Designing a minibinder for a bacterial YdhG-like domain

The binder covers a stretch of beta strands and the loops around them on a bacterial YdhG-like domain-containing protein. This surface mixes tyrosines and aliphatic side chains with small polar residues, lysines and arginines. All structures and binding effects described here are inferred by computation, not observed in experiments.

The target sequence is: MNIINQFIKDKIKEEHQPIFLKFRSLIKAKFPTLKEEMRGGTEKYYGVPVYRHNRIIISVSPTLKGITFSFTDGKQFEDKYKLLEGVGKKSLNLRLSDPKDYKDEILEYYILQAIELDNK

The starting binder, a helical protein of 70 residues, is: QSLAEQVEEFLWNLDKYSLSEIREALDRWLSEGSPAVRERVFAFLYFQIELGDLDDEITQIIRDALEKHQ

The two are predicted to dock like this:
């Protein structure tokens, strides 16, 4: 069993799983060069999926209320949707609670900027 | 709103709290929290250490909490 598939089953509430599954489908369809990895955690405490171009540019955190997508360079993004928030020095988060709010167009807009910044 | 939800909202909004408030909250939850609460807090703390994007002072609070309670 793929370690990411096990993470989905074990750590993402069933009602939130469509959010991450749609995100994974988008990555595979339009950003296939991004490397999907598990990072963080310990033998006792789980890590999270991350996505690497040159560096890790996206991390995905399950929460009680949804899925948080952390963009490593998010503070440098243009944010026309006004959906990014967060307290990191460089990162910002997109927090999605309802699968109906997931739009490929929105994620794609942020992913392209993450890749562009990571190419510099 | 459940305790777990309150903990999670605190952790994702650390900029709204003083360093002492952060330290005290982490210590309380890791000492007195249910297994589910402790798992959530530890997972977040390890994720933040891996990411390495928080201010040095907050990062040190996180390291201190992990050293004390794990």
């Amino acid at each position: 069993m793929n370690i990411i598939n096990q993470f989905i089953k074990d750590k993402i509430k069933e009602e939130h799983q469509p959010i991450f599954l749609k995100f994974r489908s988008l990555i595979k369809a339009k950003f296939p060069t991004l490397k999907e990895e598990m990072r963080g955690g310990t033998e006792k405490y789980y890590g999270v999926p991350v996505y690497r171009h040159n560096r890790i540019i996206i991390s995905v955190s399950p929460t009680l209320k949804g899925i948080t997508f952390s963009f490593t360079d998010g503070k440098q993004f243009e944010d026309k949707y006004k959906l990014l928030e967060g307290v990191g020095k460089k990162s910002l988060n997109l927090r999605l609670s309802d699968p109906k709010d997931y739009k490929d167009e929105i994620l794609e807009y942020y992913i392209l900027q993450a890749i562009e910044l990571d190419n510099k | 709103q459940s305790l777990a939800e309150q903990v999670e909202e605190f952790l994702w909004n650390l900029d709204k709290y003083s360093l002492s408030e952060i330290r005290e909250a982490l210590d309380r939850w890791l000492s007195e929290g249910s297994p589910a609460v402790r798992e959530r807090v530890f997972a977040f703390l390890y994720f933040q250490i891996e990411l390495g994007d928080l201010d040095d002072e907050i990062t040190q609070i996180i390291r201190d909490a992990l050293e004390k309670h794990q």

Each design makes one or more replacements in the working design, meaning the best binder so far, and is compared with it.

1. Problem: The binder's Ala43 rests against target Tyr46, while its Leu51, also in helix 3, has no steady partner. Would I regret ordering A43S with L51M? Solution: No, predicted binding improves, and both carry forward. Ser43 keeps the packing and adds a hydrogen bond to the backbone of target Tyr46, while Met51 reaches target Ile56. A small hydroxyl and a longer greasy chain could each help, so they share the credit.

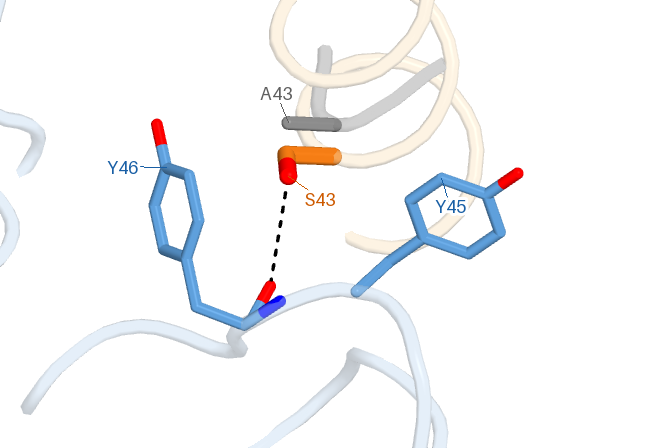
A43S beside target Tyr45 and Tyr46, with the old side chain gray, the new one orange and target residues blue. Dashes in these pictures mark polar contacts in a single prediction; only those that persist from model to model count as bonds in the text.

2. Problem: In helix 1, binder Trp12 lies on target Ser61, Thr68 and Asn93. Binder Leu54 grazes target Gly88 and Lys89, and binder Asp56 grazes that same lysine. True or false: W12K, L54Y and D56E together strengthen predicted binding. Solution: False; it gets far weaker, and no reliable bound arrangement emerges. Losing the broad indole ring is a plausible cause, though the replacements cannot be separated.

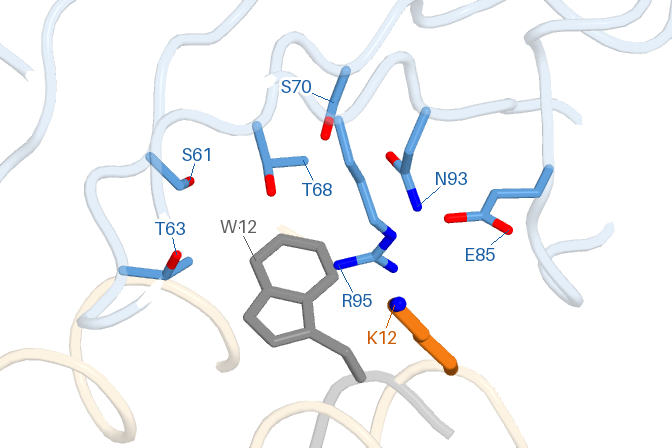
W12K with target Ser61, Thr68, Asn93 and Arg95.

3. Problem: Binder Asp55, in the loop after helix 3, only brushes target Lys89. Does the D55Y variant bind less or more avidly? Solution: Less avidly, by prediction. Tyr55 packs against the lysine, but binder Glu39 loses its contacts with target Lys11, Tyr45 and Tyr46. The ring may shift the binder, and it also removes a negative charge near a lysine-rich loop.

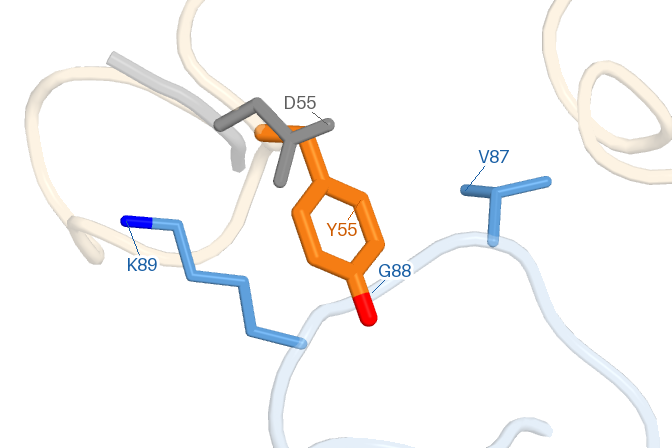
D55Y beside target Val87, Gly88 and Lys89.

4. Problem: Gln1, at the binder's tip, makes no lasting target contact. Is the Q1M variant a stronger binder? Solution: No, it is predicted to bind about as well, and is not kept. Met1 just skims target Lys65, which gains a salt bridge with binder Glu9, while binder Glu39 leaves target Tyr45. A chain end is probably too mobile to contribute much.

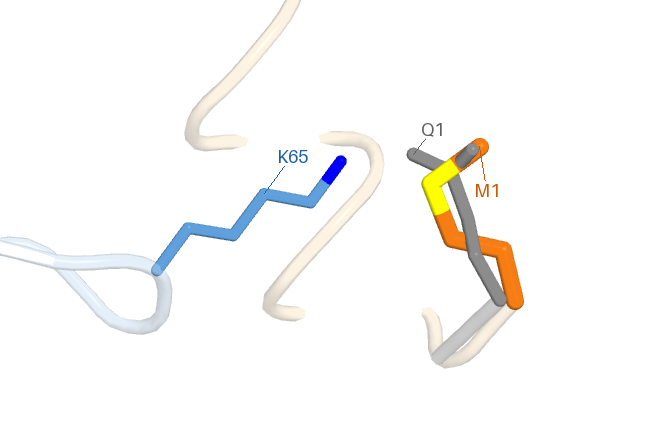
Q1M near target Lys65.

5. Problem: The binder's loop residue Leu54 makes only glancing contact with target Gly88 and Lys89. Does L54S hurt binding? Solution: Yes, the predicted loss is severe, and the binder finds no dependable placement. Such faint contacts do not explain this. Leucine may instead support the shape of the binder's own loop.

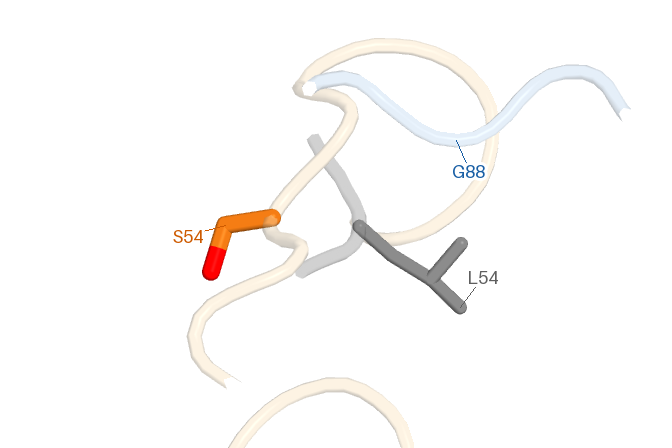
L54S near target Gly88.

6. Problem: Binder Phe42 packs against target Tyr45. Binder Asp53 hydrogen-bonds to the target backbone from Lys89 to Ser91 and to the Ser91 side chain, with binder Leu54 lightly touching the same loop. Would I regret ordering F42W, D53S and L54M together? Solution: Probably; predicted binding gets much worse, with no trustworthy complex. Serine is unlikely to reproduce the carboxylate's hydrogen bonds, but either of the other replacements could also be responsible.

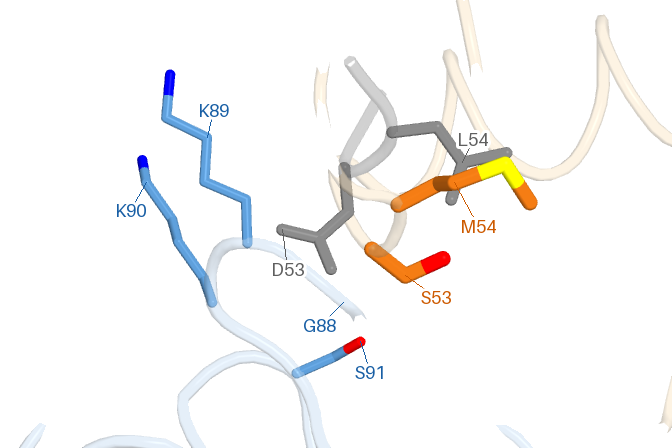
D53S and L54M at the target loop from Gly88 to Ser91.

7. Problem: Binder Glu39, in helix 3, forms a salt bridge with target Lys11 and touches target Tyr45 and Tyr46. True or false: E39T strengthens binding. Solution: False; predicted binding is essentially unchanged, so glutamate stays. Thr39 has no steady partner. Other contacts rearrange, with binder Glu9 pairing with target Lys65 and binder Tyr46 leaving target Thr42. The Lys11 bridge appears dispensable, as exposed ion pairs often are.

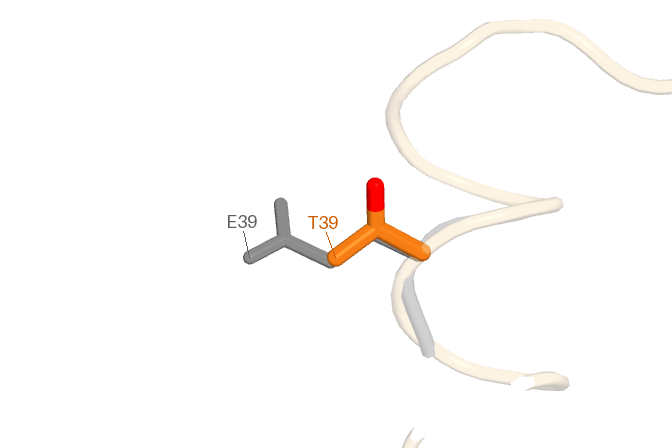
E39T, with the old binder laid onto the new pose and no target residue close enough to draw.

8. Problem: In helix 1, binder Glu8 packs on target Thr63 and Leu64 and hydrogen-bonds to the latter's backbone. Binder Tyr46 covers target Gly41, Thr42 and Tyr45, and binder Asp53 grips the Lys89 loop. With E8V, Y46T and D53A, is binding less or more avid? Solution: Far less avid in the prediction, which yields no credible pose. Shorter side chains give up hydrogen bonding or packing at separate sites, so no single culprit stands out.

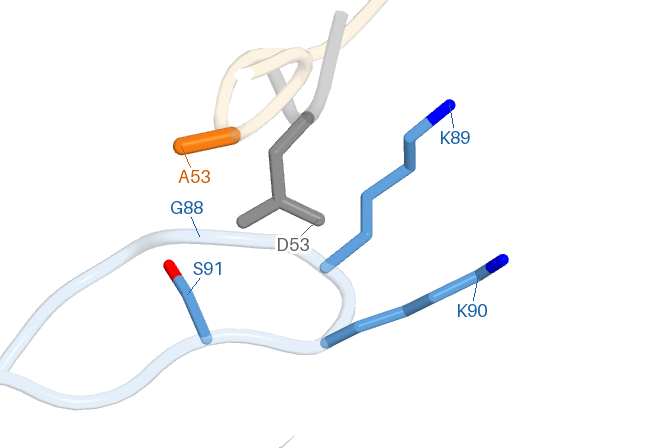
D53A laid onto the earlier design's pose, beside target Gly88 to Ser91.

9. Problem: Binder Glu8 holds target Thr63 and Leu64, while binder Phe47, in helix 3, sits on the target's strand residue Val48 and on Ser59. Is the variant with E8Y and F47I a stronger binder? Solution: No, it is predicted to be much weaker, and its placement is uncertain. Tyrosine may not fit where glutamate meets the backbone, or beta-branched isoleucine may sit poorly in the helix.

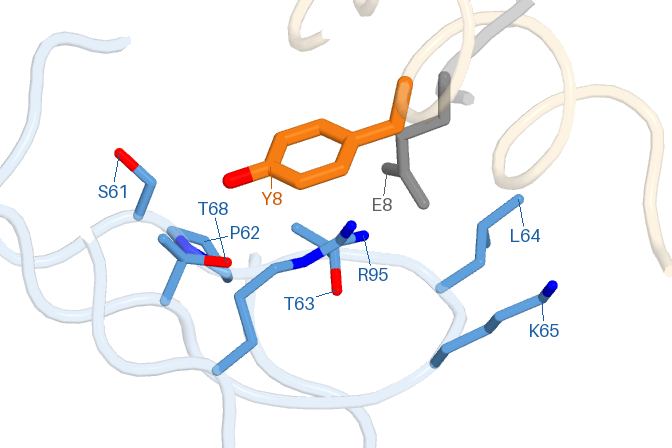
E8Y laid onto the earlier design's pose, near target Thr63, Leu64 and Lys65.

10. Problem: Binder Glu50, late in helix 3, leans on target Arg39 and forms a salt bridge with it. Does E50V hurt binding? Solution: No, predicted binding is essentially unchanged, and the working design stands. Val50 packs on target Arg39 and Gly40, while binder Glu39 slips off target Tyr46. Nonpolar contact seems to serve about as well as the ion pair.

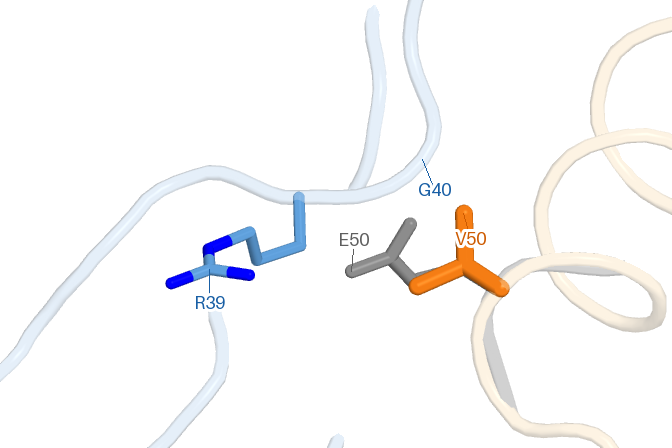
E50V against target Arg39 and Gly40.

11. Problem: Binder Glu9, in helix 1, pairs with target Arg95, and binder Tyr46 lies over target Gly41, Thr42 and Tyr45. Would I regret ordering E9L with Y46R? Solution: Probably; predicted binding falls sharply and no convincing complex forms. The pair removes a salt bridge and a flat ring while making the binder more positive against a basic surface. Any of these could matter.

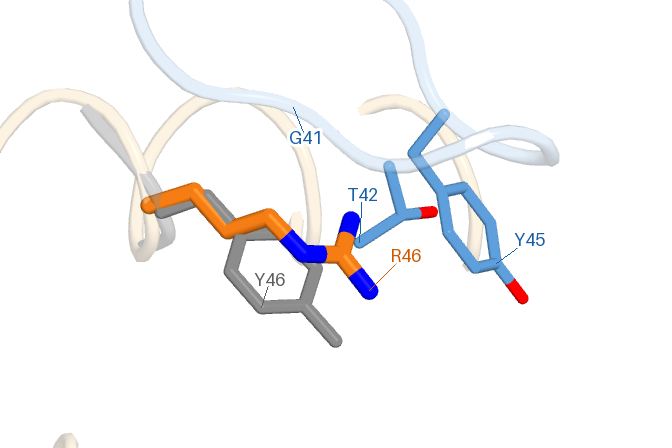
Y46R laid onto the earlier design's pose, by target Gly41, Thr42 and Tyr45.

12. Problem: Binder Arg38, in helix 3, just reaches target Tyr45. True or false: R38Q strengthens binding. Solution: True, predicted binding improves, and R38Q joins the working design. Gln38 has no steady target contact; binder Glu50 gains target Gly40, and binder Glu39 loses target Tyr45. These shifts explain little, but shedding a positive charge may suit the basic surface.

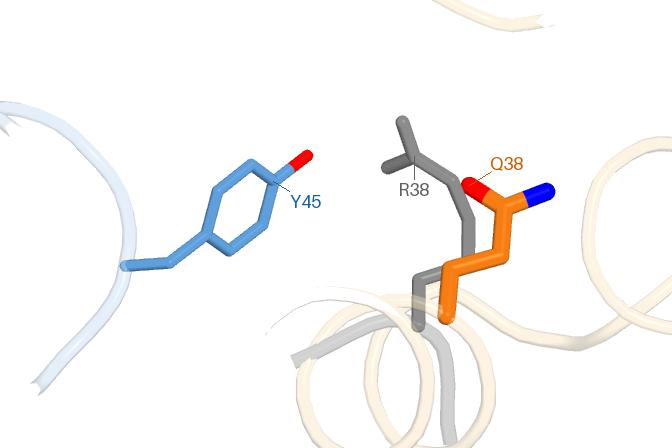
R38Q near target Tyr45.

13. Problem: In helix 1, binder Ala4 brushes target Leu64 and binder Phe10 has no steady target partner. The binder's loop residue Gly52 grazes target Lys89. Do A4L, F10L and G52D make binding less or more avid? Solution: More avid, by prediction, and all are kept. Leu4 packs on target Leu64 as binder Arg40 leaves it, and the backbone of binder Trp12 gains a hydrogen bond to target Arg95. Leu10 and Asp52 make no lasting target contact. The leucine pairing is an appealing explanation, but internal packing or added negative charge could contribute too.

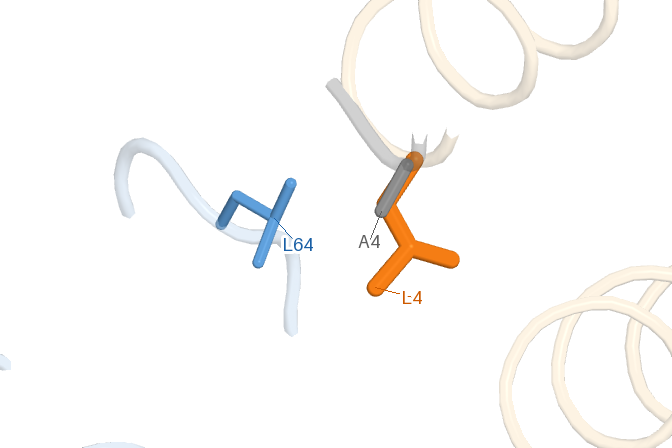
A4L beside target Leu64.

14. Problem: Binder Glu8 and Ser43 hydrogen-bond to the backbones of target Leu64 and Tyr46, respectively, and binder Phe47 covers target Val48 and Ser59. Do E8L, S43M and F47T together give a stronger binder? Solution: No, a far weaker one is predicted, without a settled pose. Neither leucine nor methionine can make those side-chain hydrogen bonds, and threonine offers less nonpolar surface. Their separate costs are unknown.

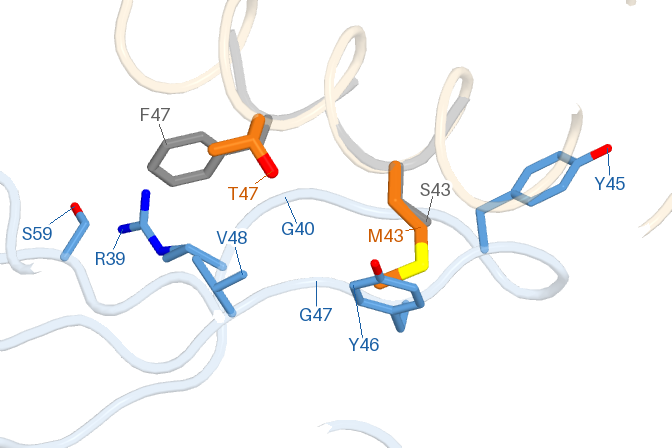
S43M and F47T laid onto the earlier design's pose, near target Tyr46, Val48 and Ser59.

15. Problem: Binder Phe47 packs against target Val48 and Ser59. Does F47L hurt binding? Solution: No, it is predicted to help, and it enters the working design. Leu47 keeps target Val48 and gives up Ser59. A smaller hydrophobic side chain may let the helix seat more comfortably. Isoleucine and threonine fare badly here, but only alongside other replacements, so a dislike of beta branching remains a guess.

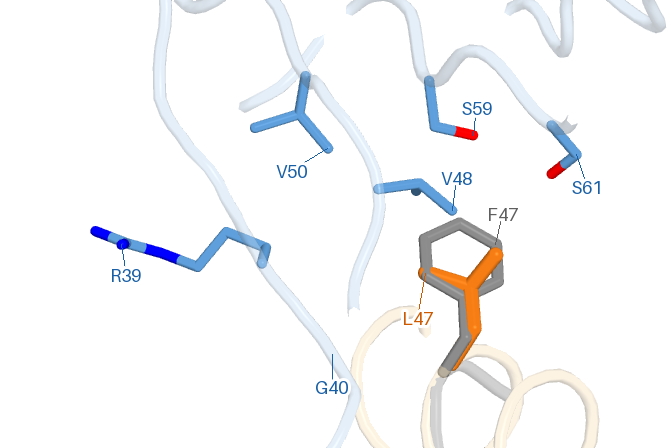
F47L with target Val48, Ser59 and their neighbors.

16. Problem: Binder Glu39 bridges to target Lys11 and rests on target Tyr45 and Tyr46. Would I regret ordering E39R? Solution: Probably; predicted binding gets much worse. Arg39 still touches target Tyr45 but puts a positive charge close to Lys11, and binder Arg40 and Ser43 lose their hydrogen bonds to target Tyr46. Since neutral threonine is tolerated, repulsion and bulk are likelier causes than the missing bridge.

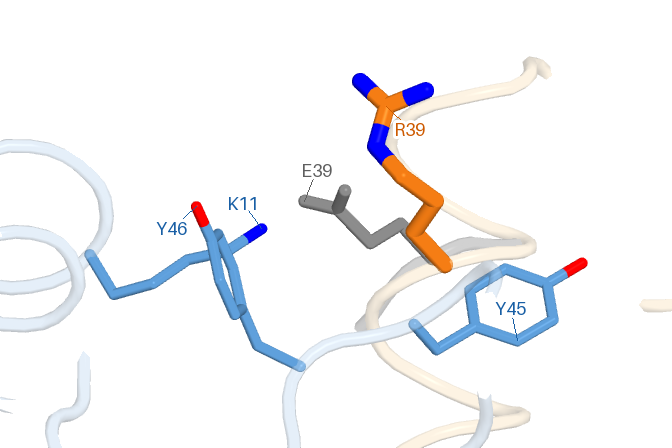
E39R near target Lys11, Tyr45 and Tyr46.

17. Problem: Binder Met51, at the end of helix 3, packs on target Ile56. True or false: M51N strengthens binding. Solution: False; predicted binding weakens. Asn51 hydrogen-bonds to target Arg39 instead. Binder Leu47 and Glu50 gain contacts nearby, while binder Tyr46 loses target Gly41. The new polar interactions apparently do not repay the lost hydrophobic packing.

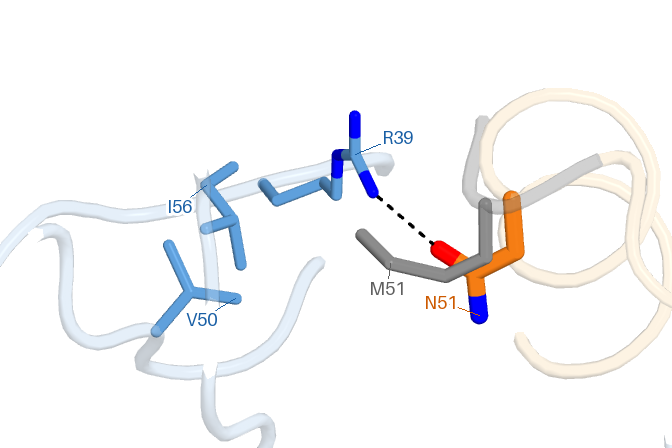
M51N with target Arg39, Val50 and Ile56.

18. Problem: Binder Asp53 nestles against target Gly88 and Lys90, hydrogen-bonding along the loop from Lys89 to Ser91. Does the D53H variant bind less or more avidly? Solution: Much less avidly, according to the prediction. His53 packs on target Thr72, and the residue's hydrogen bonds to the loop disappear. Binder Glu5 gains target Leu64, to little avail. A compact carboxylate probably suits the loop's backbone amides, consistent with the poor results of the combinations containing serine or alanine here.

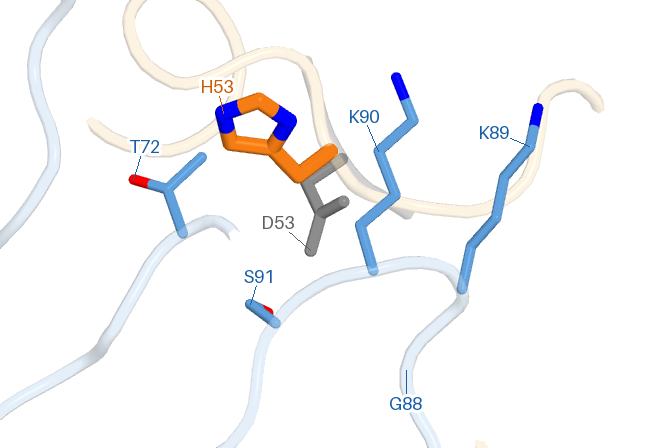
D53H with target Thr72 and the loop from Gly88 to Ser91.

19. Problem: Binder Phe42, in helix 3, sets its ring against target Tyr45. Is the F42R variant a stronger binder? Solution: No, it is predicted to be far weaker. Arg42 still touches the tyrosine, and the backbone of binder Leu54 gains a hydrogen bond to target Lys89, but binder Tyr46 loses target Gly41 and Thr42. Phenylalanine may position that neighboring ring in a way that flexible, charged arginine cannot.

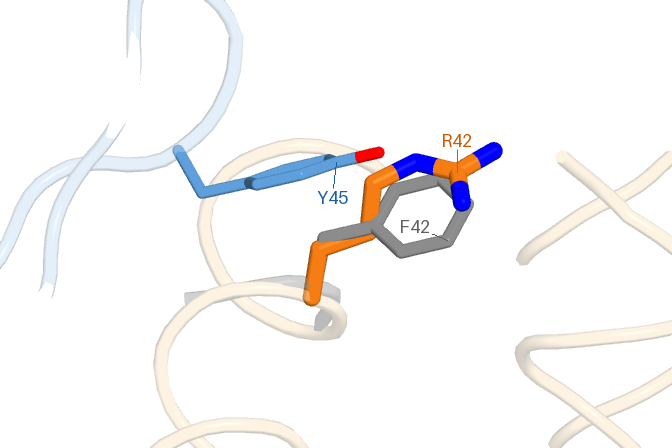
F42R against target Tyr45.

The overall best is design 15, which carries A4L, F10L, R38Q, A43S, F47L, L51M and G52D. It is predicted to bind far better than the starting binder, with a confidently modelled interface.

Its sequence is: QSLLEQVEELLWNLDKYSLSEIREALDRWLSEGSPAVQERVFSFLYLQIEMDDLDDEITQIIRDALEKHQ

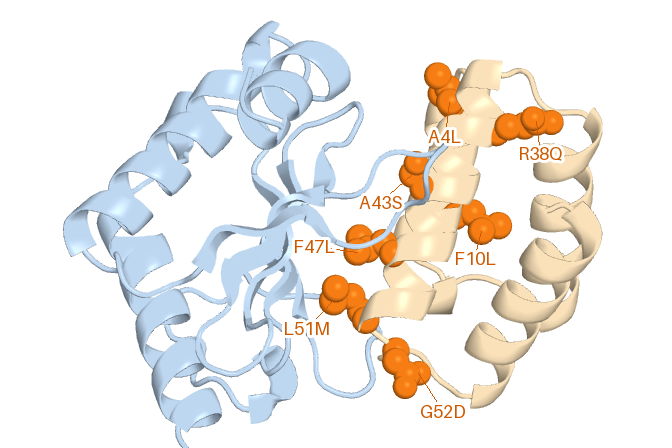
The whole final complex, with the target pale blue, the binder pale orange and side chains that differ from the start as orange spheres.

What does this target want from a binder? In the loop after helix 3, the predictions favor aspartate at binder position 53, to hydrogen-bond with target Lys89 to Ser91, and leucine beside it at 54. Along helix 3, they favor Phe42 and Tyr46 against target Tyr45 and the Gly41 loop, a small hydroxyl at 43 for the backbone of target Tyr46, leucine at 47 on target Val48, and methionine at 51 on target Ile56. In helix 1, the best model keeps Glu8 at the backbone of target Leu64 and Trp12 across target Ser61, Thr63 and Thr68, although neither is tested alone.

Binder positions 1 and 50 look tolerant, and 39 accepts a neutral residue. The predictions favor glutamine over arginine at 38, and they argue against arginine at 39 or 42, histidine at 53, serine at 54, tyrosine at 55 and asparagine at 51. Overall, they favor well-fitted nonpolar packing and hydrogen bonds to the target's backbone, without added positive charge.